Substitutions in a nanobody against a DUF2087 protein

The target was a DUF2087 domain-containing protein from Rhodobacterales, or possibly one domain of it. Its site was a largely helical surface of tyrosines and charged residues, bordered by strands and loops.

Target sequence: MGTQLYLYKPETITRALQNLRAQIIRDGEPGLEHVEALLQLRGDNLGPVPRKAKYHFRRGKLRVAIFAALRSGPCTGPEVVMRVCEAHGLAYEAMYRSVYAQLGQMKKSGYVRHEGRVWLAP

Starting nanobody sequence: EVQLQASGGGLVQAGGSLRLSCAASGSDFDIPRWAWYRQSPGKERELVAKSYGVITTYADSVKGRFTISNDAAKNTVDLQMNSLKPEDTAVYYCNADVYIPDGDGYYFAEVWGQGTQVTVSS

The predicted pose of the binder on its target:
């Protein structure tokens, strides 16, 4: 008998798999069929299908992440998204619209400029 | 208004190669996501490849043979098609999710290029 399992109760594992499934659906990531198969093999329900909800940072955190991405100089939009996603373990496909929305808001407020194809800090 | 202009199609023998190119034109836009689709006679349009910055994904039928690449500064995307088969015969379409600033706001628009015929003879 190898690993002790009392660190994670069965219902905790069920919730973790259901949450992972919801994140895969929301983010459009691979692995949906594998997570669903695991839930079915365990005799667990799949859980609710999430409404399409935008991934979100807590207030102000995405702005900080964008400033961090721009610290080393001008970036194209895709470079900003890529750096934010790499720094925070996020999927690009799930985040690019949110990052661009925040960039637009930051431009409106004067925190960044958009010149040609690049974004800059003032 | 943002427009996509595709080029590079033609007739090629099986085993040969072609490179498709697509350029976006307009002002005040960015493209966080590119895609190539294709449509064979009598079939539905299918996704061939997606590009999100440096992240790429491919349909199983083209993995290892096709390479999507983009140049964010020039707003171009290419599809290098190697080891072509008669089954790759189709009209190929470039596609983009485009970020467009609009006054104090923004919107996203999905834009399609004109189709370009690729014909692979045996």
């Amino acid at each position: 008998m190898g690993t002790q399992l009392y660190l994670y109760k069965p219902e905790t594992i069920t919730r973790a798999l259901q949450n992972l499934r919801a994140q895969i659906i929301r983010d459009g990531e691979p692995g949906l069929e594998h997570v669903e198969a695991l839930l079915q093999l365990r005799g667990d329900n799949l859980g609710p299908v999430p409404r399409k909800a935008k991934y979100h940072f807590r207030r102000g955190k995405l702005r900080v992440a964008i400033f961090a991405a721009l610290r080393s100089g001008p970036c194209t939009g895709p470079e900003v998204v890529m750096r934010v996603c790499e720094a925070h373990g996020l999927a690009y496909e799930a985040m690019y619209r949110s990052v661009y929305a925040q960039l637009g808001q930051m431009k409106k407020s004067g925190y960044v400029r958009h010149e040609g194809r690049v974004w800059l800090a003032p | 208004e943002v427009q996509l202009q595709a080029s590079g199609g033609g007739l090629v023998q099986a085993g040969g190669s072609l490179r498709l190119s697509c350029a976006a034109s307009g002002s005040d836009f960015d493209i966080p996501r590119w895609a190539w689709y294709r449509q064979s006679p009598g079939k539905e349009r299918e996704l061939v490849a997606k590009s999100y910055g440096v992240i790429t994904t491919y349909a199983d039928s083209v993995k290892g043979r096709f390479t999507i690449s983009n140049d964010a500064a020039k707003n171009t995307v290419d599809l290098q098609m190697n080891s072509l088969k008669p089954e790759d015969t189709a009209v190929y379409y470039c596609n983009a999710d485009v970020y467009i600033p609009d006054g104090d706001g923004y919107y996203f628009a999905e834009v399609w290029g004109q189709g370009t015929q690729v014909t692979v003879s045996s």

Residues are numbered sequentially along each chain, not by an antibody scheme. All structures and changes in binding described here were predicted, not measured.

1. The substitution F108Y added a hydroxyl to a CDR3 ring that lay against target Tyr96, Arg97 and Tyr100. The variant ranked far worse than the starting design and could not be placed confidently on the target. The ring's surroundings may have left no room for a polar tip.

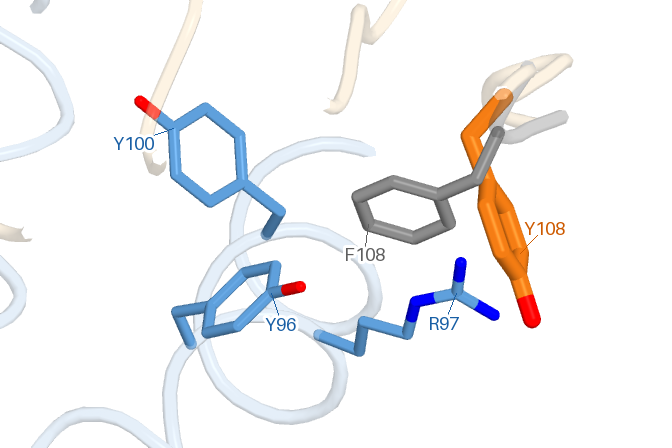
F108Y, with the old side chain gray, the new one orange, and target Tyr96, Arg97 and Tyr100 blue. Here and below, any dashes link polar atoms that lie close in one sampled model; a bond that most other predictions lack is treated as absent in the text.

2. In CDR1, P32K replaced a proline that nestled against target Tyr96 and Tyr100 and made a backbone hydrogen bond to Tyr92. It greatly underperformed the starting design in silico. No reliable pose emerged; a flexible, charged chain probably suited this aromatic surface less than a compact ring.

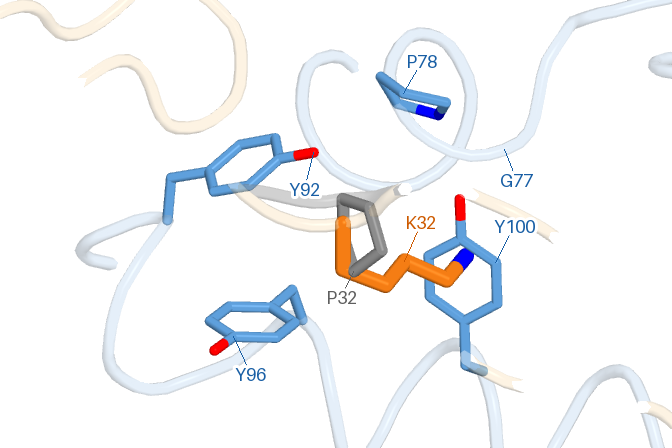
P32K beside target Tyr92, Tyr96 and Tyr100.

3. Y106H changed a CDR3 residue that touched target Ala101. This variant ranked far better and became the best design so far. Histidine kept that contact, while binder Asp28 gained a hydrogen bond to target His114, and binder Thr57 and Tyr58 reached target Asn45. The smaller ring may have let the whole nanobody settle differently.

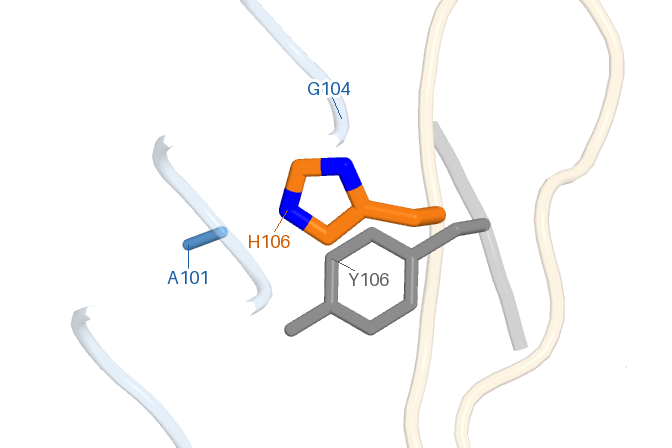
Y106H with target Ala101 and Gly104.

4. D28E, D97N, D104V and H106R were combined. Binder Asp28 had bonded to target Lys107 and His114, and binder Asp97 to target Tyr96 and Arg97; binder Asp104 and His106 had touched target Lys108 and Ala101, respectively. The variant ranked worse than the best design so far. Salt bridges to target Lys107 and Arg97 disappeared, as did contacts with Lys108 and Asn45. Lost charge pairing was a plausible cause, though no substitution was isolated.

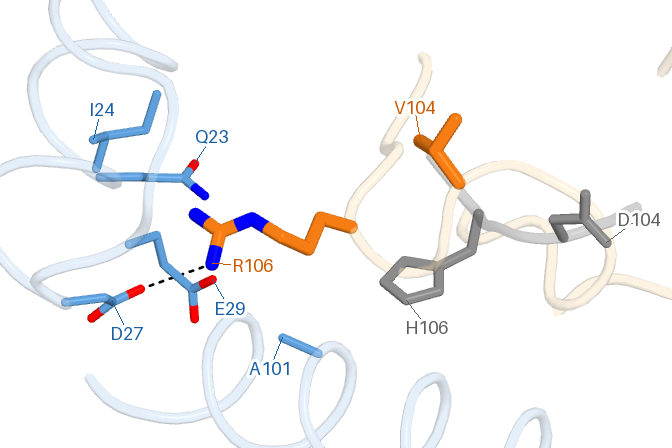
H106R and D104V, with the old binder laid onto the new pose, near target Gln23, Ile24, Asp27, Glu29 and Ala101.

5. P32F put an aromatic ring in place of the binder proline that met target Tyr92, Tyr96 and Tyr100. The result ranked far worse, with no dependable pose. Hydrophobicity apparently could not replace proline's small size or rigid backbone.

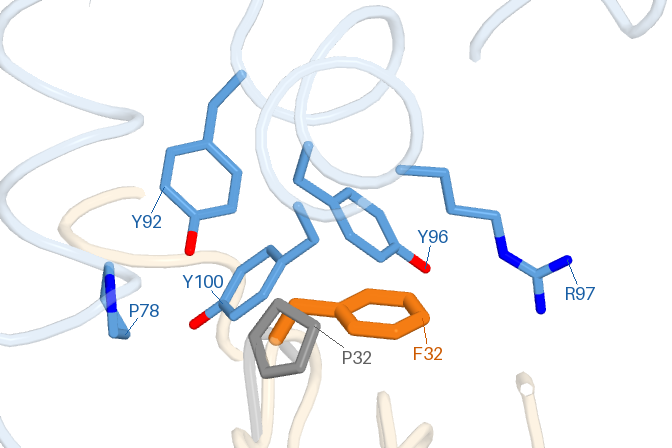
P32F among target Tyr92, Tyr96 and Tyr100.

6. Y58F removed the hydroxyl from a CDR2 residue whose backbone hydrogen-bonded to target Asn45. The ranking was essentially unchanged, and the substitution was not kept. The bond persisted, as expected of a main-chain interaction.

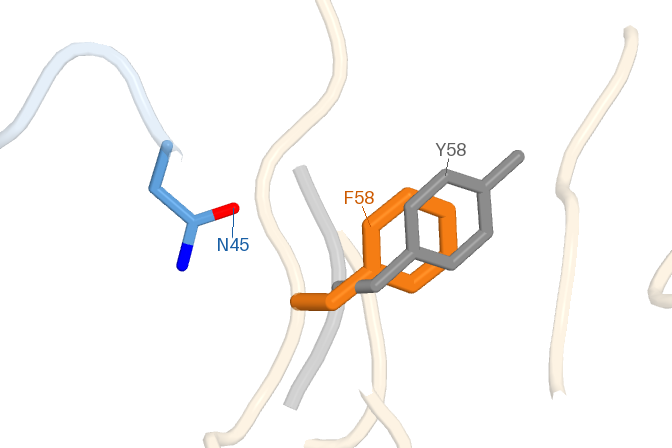
Y58F next to target Asn45.

7. The next variant carried I31F, Y52L, T57I and Y58W. Binder Ile31 had grazed target Pro78 and Tyr100, binder Tyr52 had rested on target Tyr92 and Glu93, and the other two had met target Asn45. It ranked about level with the best design so far and was set aside. New contacts, including those with target Asp44 and Leu46, may have offset a lost hydrogen bond to target His114.

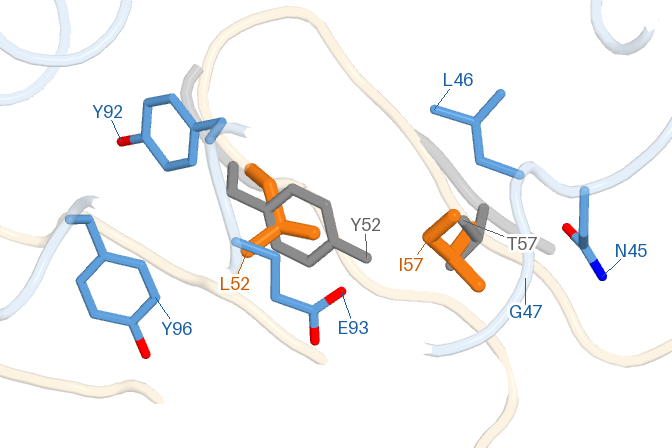
Y52L and T57I with target Asn45, Leu46, Tyr92 and Glu93.

8. F108V shrank the binder side chain lying against target Tyr96, Arg97 and Tyr100. It underperformed in silico. Valine made no lasting contact, and the contacts with target Asn45 and Ala101 also went. Together with F108Y, this suggested a space closely fitted to phenylalanine.

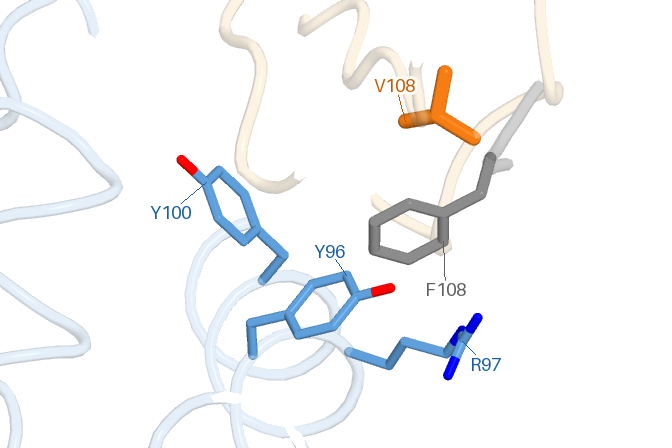
F108V facing target Tyr96, Arg97 and Tyr100.

9. P32F was combined with R33Q, G53M and T57N. Binder Pro32 had sat among the target tyrosines, binder Arg33 and Gly53 had brushed target Tyr96 and Tyr92, respectively, and binder Thr57 had touched target Asn45. The combination ranked far worse. Phenylalanine retained proline's contacts and methionine reached target Pro78, Met82 and Tyr92, but binder Asp97 lost its hold on target Tyr96 and Arg97. The added bulk may have displaced it.

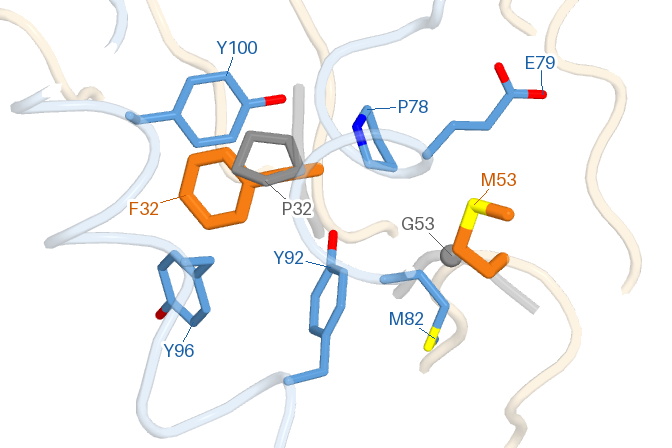
P32F and G53M near target Pro78, Met82, Tyr92, Tyr96 and Tyr100.

10. D28T removed a CDR1 carboxylate that formed a salt bridge with target Lys107 and a hydrogen bond with His114. The variant ranked worse. Threonine only skimmed target Gly116, and contacts with target Asn45 and Ala101 were lost. The acid probably helped anchor CDR1 at this basic edge.

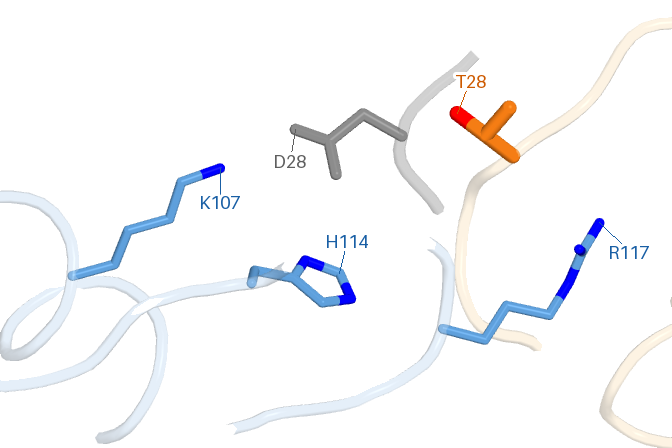
D28T with target Lys107, His114 and Arg117.

11. I31F, P32S, Y52S and Y99F altered all three CDRs. The original residues had collectively met target Pro78, Tyr92, Glu93, Tyr96, Tyr100 and Trp119. In silico, this variant underperformed by a wide margin, and its placement was uncertain. Loss of binder Pro32 was a likely contributor, but could not be separated from the other changes.

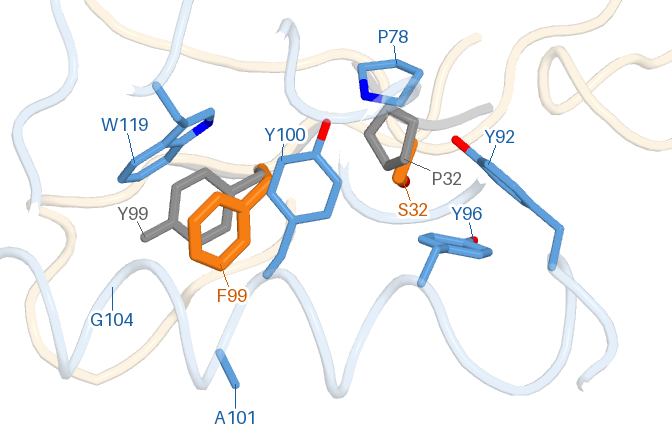
P32S and Y99F beside target Tyr92, Tyr96, Tyr100 and Trp119.

12. D97W replaced the CDR3 aspartate that hydrogen-bonded to target Tyr96 and paired with Arg97. It ranked far worse. Tryptophan merely grazed that arginine, and the contacts with target Asn45 vanished. A bulky, neutral ring presumably could neither fit there nor complement the positive charge.

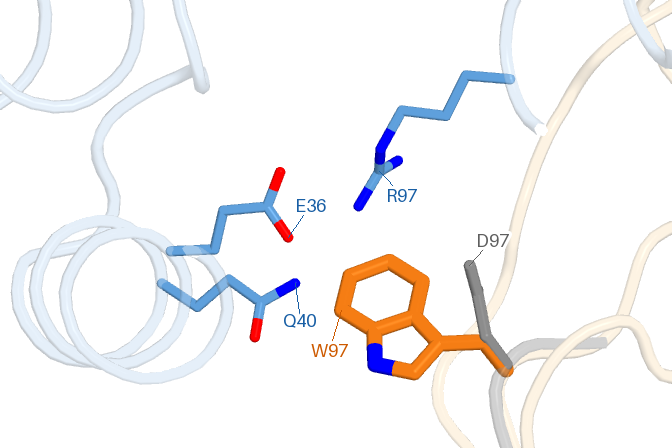
D97W, with the old binder laid onto the new pose, near target Glu36, Gln40 and Arg97.

13. D30S, G53M, P101L and D104S came together. Binder Asp30 had hydrogen-bonded to target Tyr100, His114 and Trp119; binder Gly53 and Pro101 had just reached target Tyr92 and Lys107, respectively; binder Asp104 had touched target Lys108. The variant ranked worse. Leucine lay against target Lys107, His114 and Trp119, but serine reproduced none of the hydrogen bonds of binder Asp30, a loss that may have outweighed the new packing.

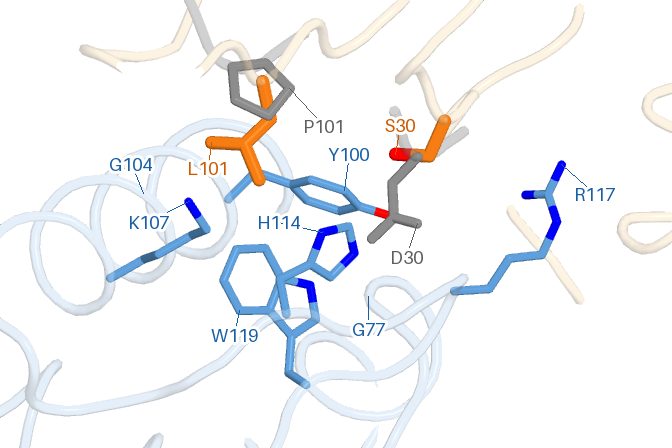
D30S and P101L with target Tyr100, Lys107, His114 and Trp119.

14. P32Y, Y52K, D97E and H106L changed residues that together covered target Tyr92, Glu93, Tyr96, Arg97, Tyr100 and Ala101. This set ranked far worse. Without a trustworthy pose, contacts could not explain the result, although it matched earlier replacements of binder Pro32 and Asp97.

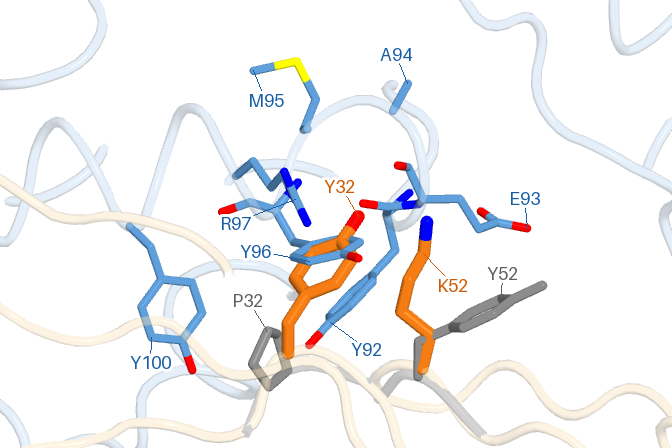
P32Y and Y52K near target Tyr92, Glu93, Tyr96 and Tyr100.

15. P101I replaced the CDR3 proline that scarcely reached target Lys107. It outperformed the best design so far in silico and was carried forward. Isoleucine rested against target Lys107, His114 and Trp119, while binder Asp30 and Tyr99 gained hydrogen bonds to the target backbone. The larger aliphatic group probably covered the rings and the lysine's hydrocarbon stem more fully.

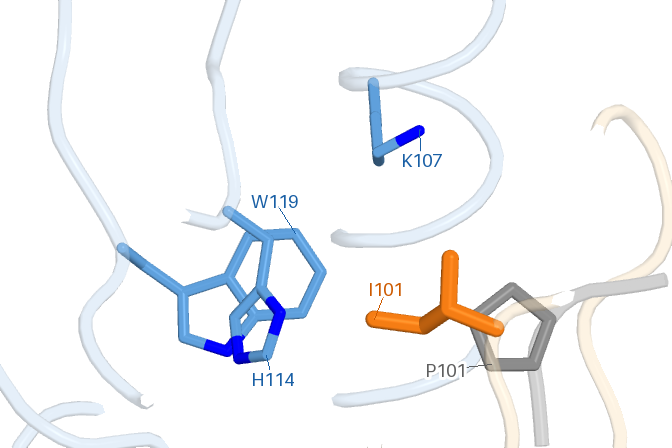
P101I beside target Lys107, His114 and Trp119.

16. T57N, Y58V, Y99F and D102E were then introduced. Binder Thr57 and Tyr58 had met target Asn45, and binder Asp102 had lacked a steady partner. Binder Tyr99 had touched target Tyr100 and Trp119 and hydrogen-bonded to the backbone of target Tyr100 and Gly104. The variant ranked better and was kept. Asparagine added a hydrogen bond to target Asn45, and binder Lys50 regained a salt bridge with target Glu93. Phenylalanine kept the packing without the hydrogen bonds. The new polar contacts may have helped, but no single substitution could be credited.

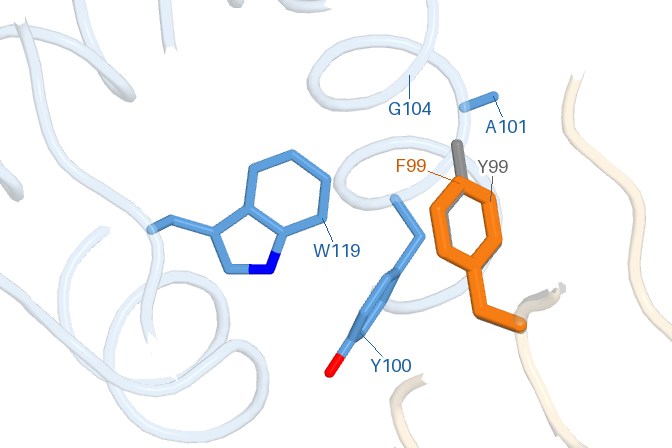
Y99F with target Tyr100, Ala101, Gly104 and Trp119.

The best design overall carried T57N, Y58V, Y99F, P101I, D102E and Y106H, and ranked far better than the start, with a confidently predicted interface.

Final sequence: EVQLQASGGGLVQAGGSLRLSCAASGSDFDIPRWAWYRQSPGKERELVAKSYGVITNVADSVKGRFTISNDAAKNTVDLQMNSLKPEDTAVYYCNADVFIIEGDGHYFAEVWGQGTQVTVSS

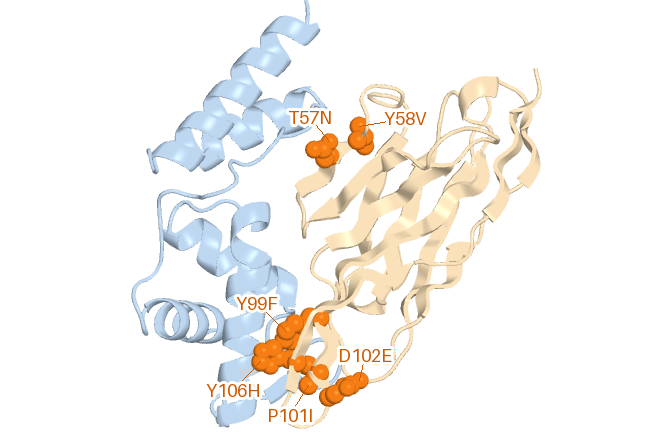
The final complex, with the target pale blue, the binder pale orange, and side chains differing from the start as orange spheres.

The predictions favored a binder that met the target's central tyrosines with compact Pro32 and aromatic Phe108, and paired its Asp97 with target Arg97. At the edge formed by target Lys107, His114 and Trp119, they favored binder aspartates at 28 and 30 and an aliphatic isoleucine at 101. Histidine was preferred to tyrosine at binder position 106. Position 99 packed with either tyrosine or phenylalanine, while position 58, bonding through its backbone, accepted varied side chains. The changes to avoid, by these predictions, were replacing binder Pro32, shrinking or hydroxylating Phe108, and giving up the acidic anchors, even for extra hydrophobic contact.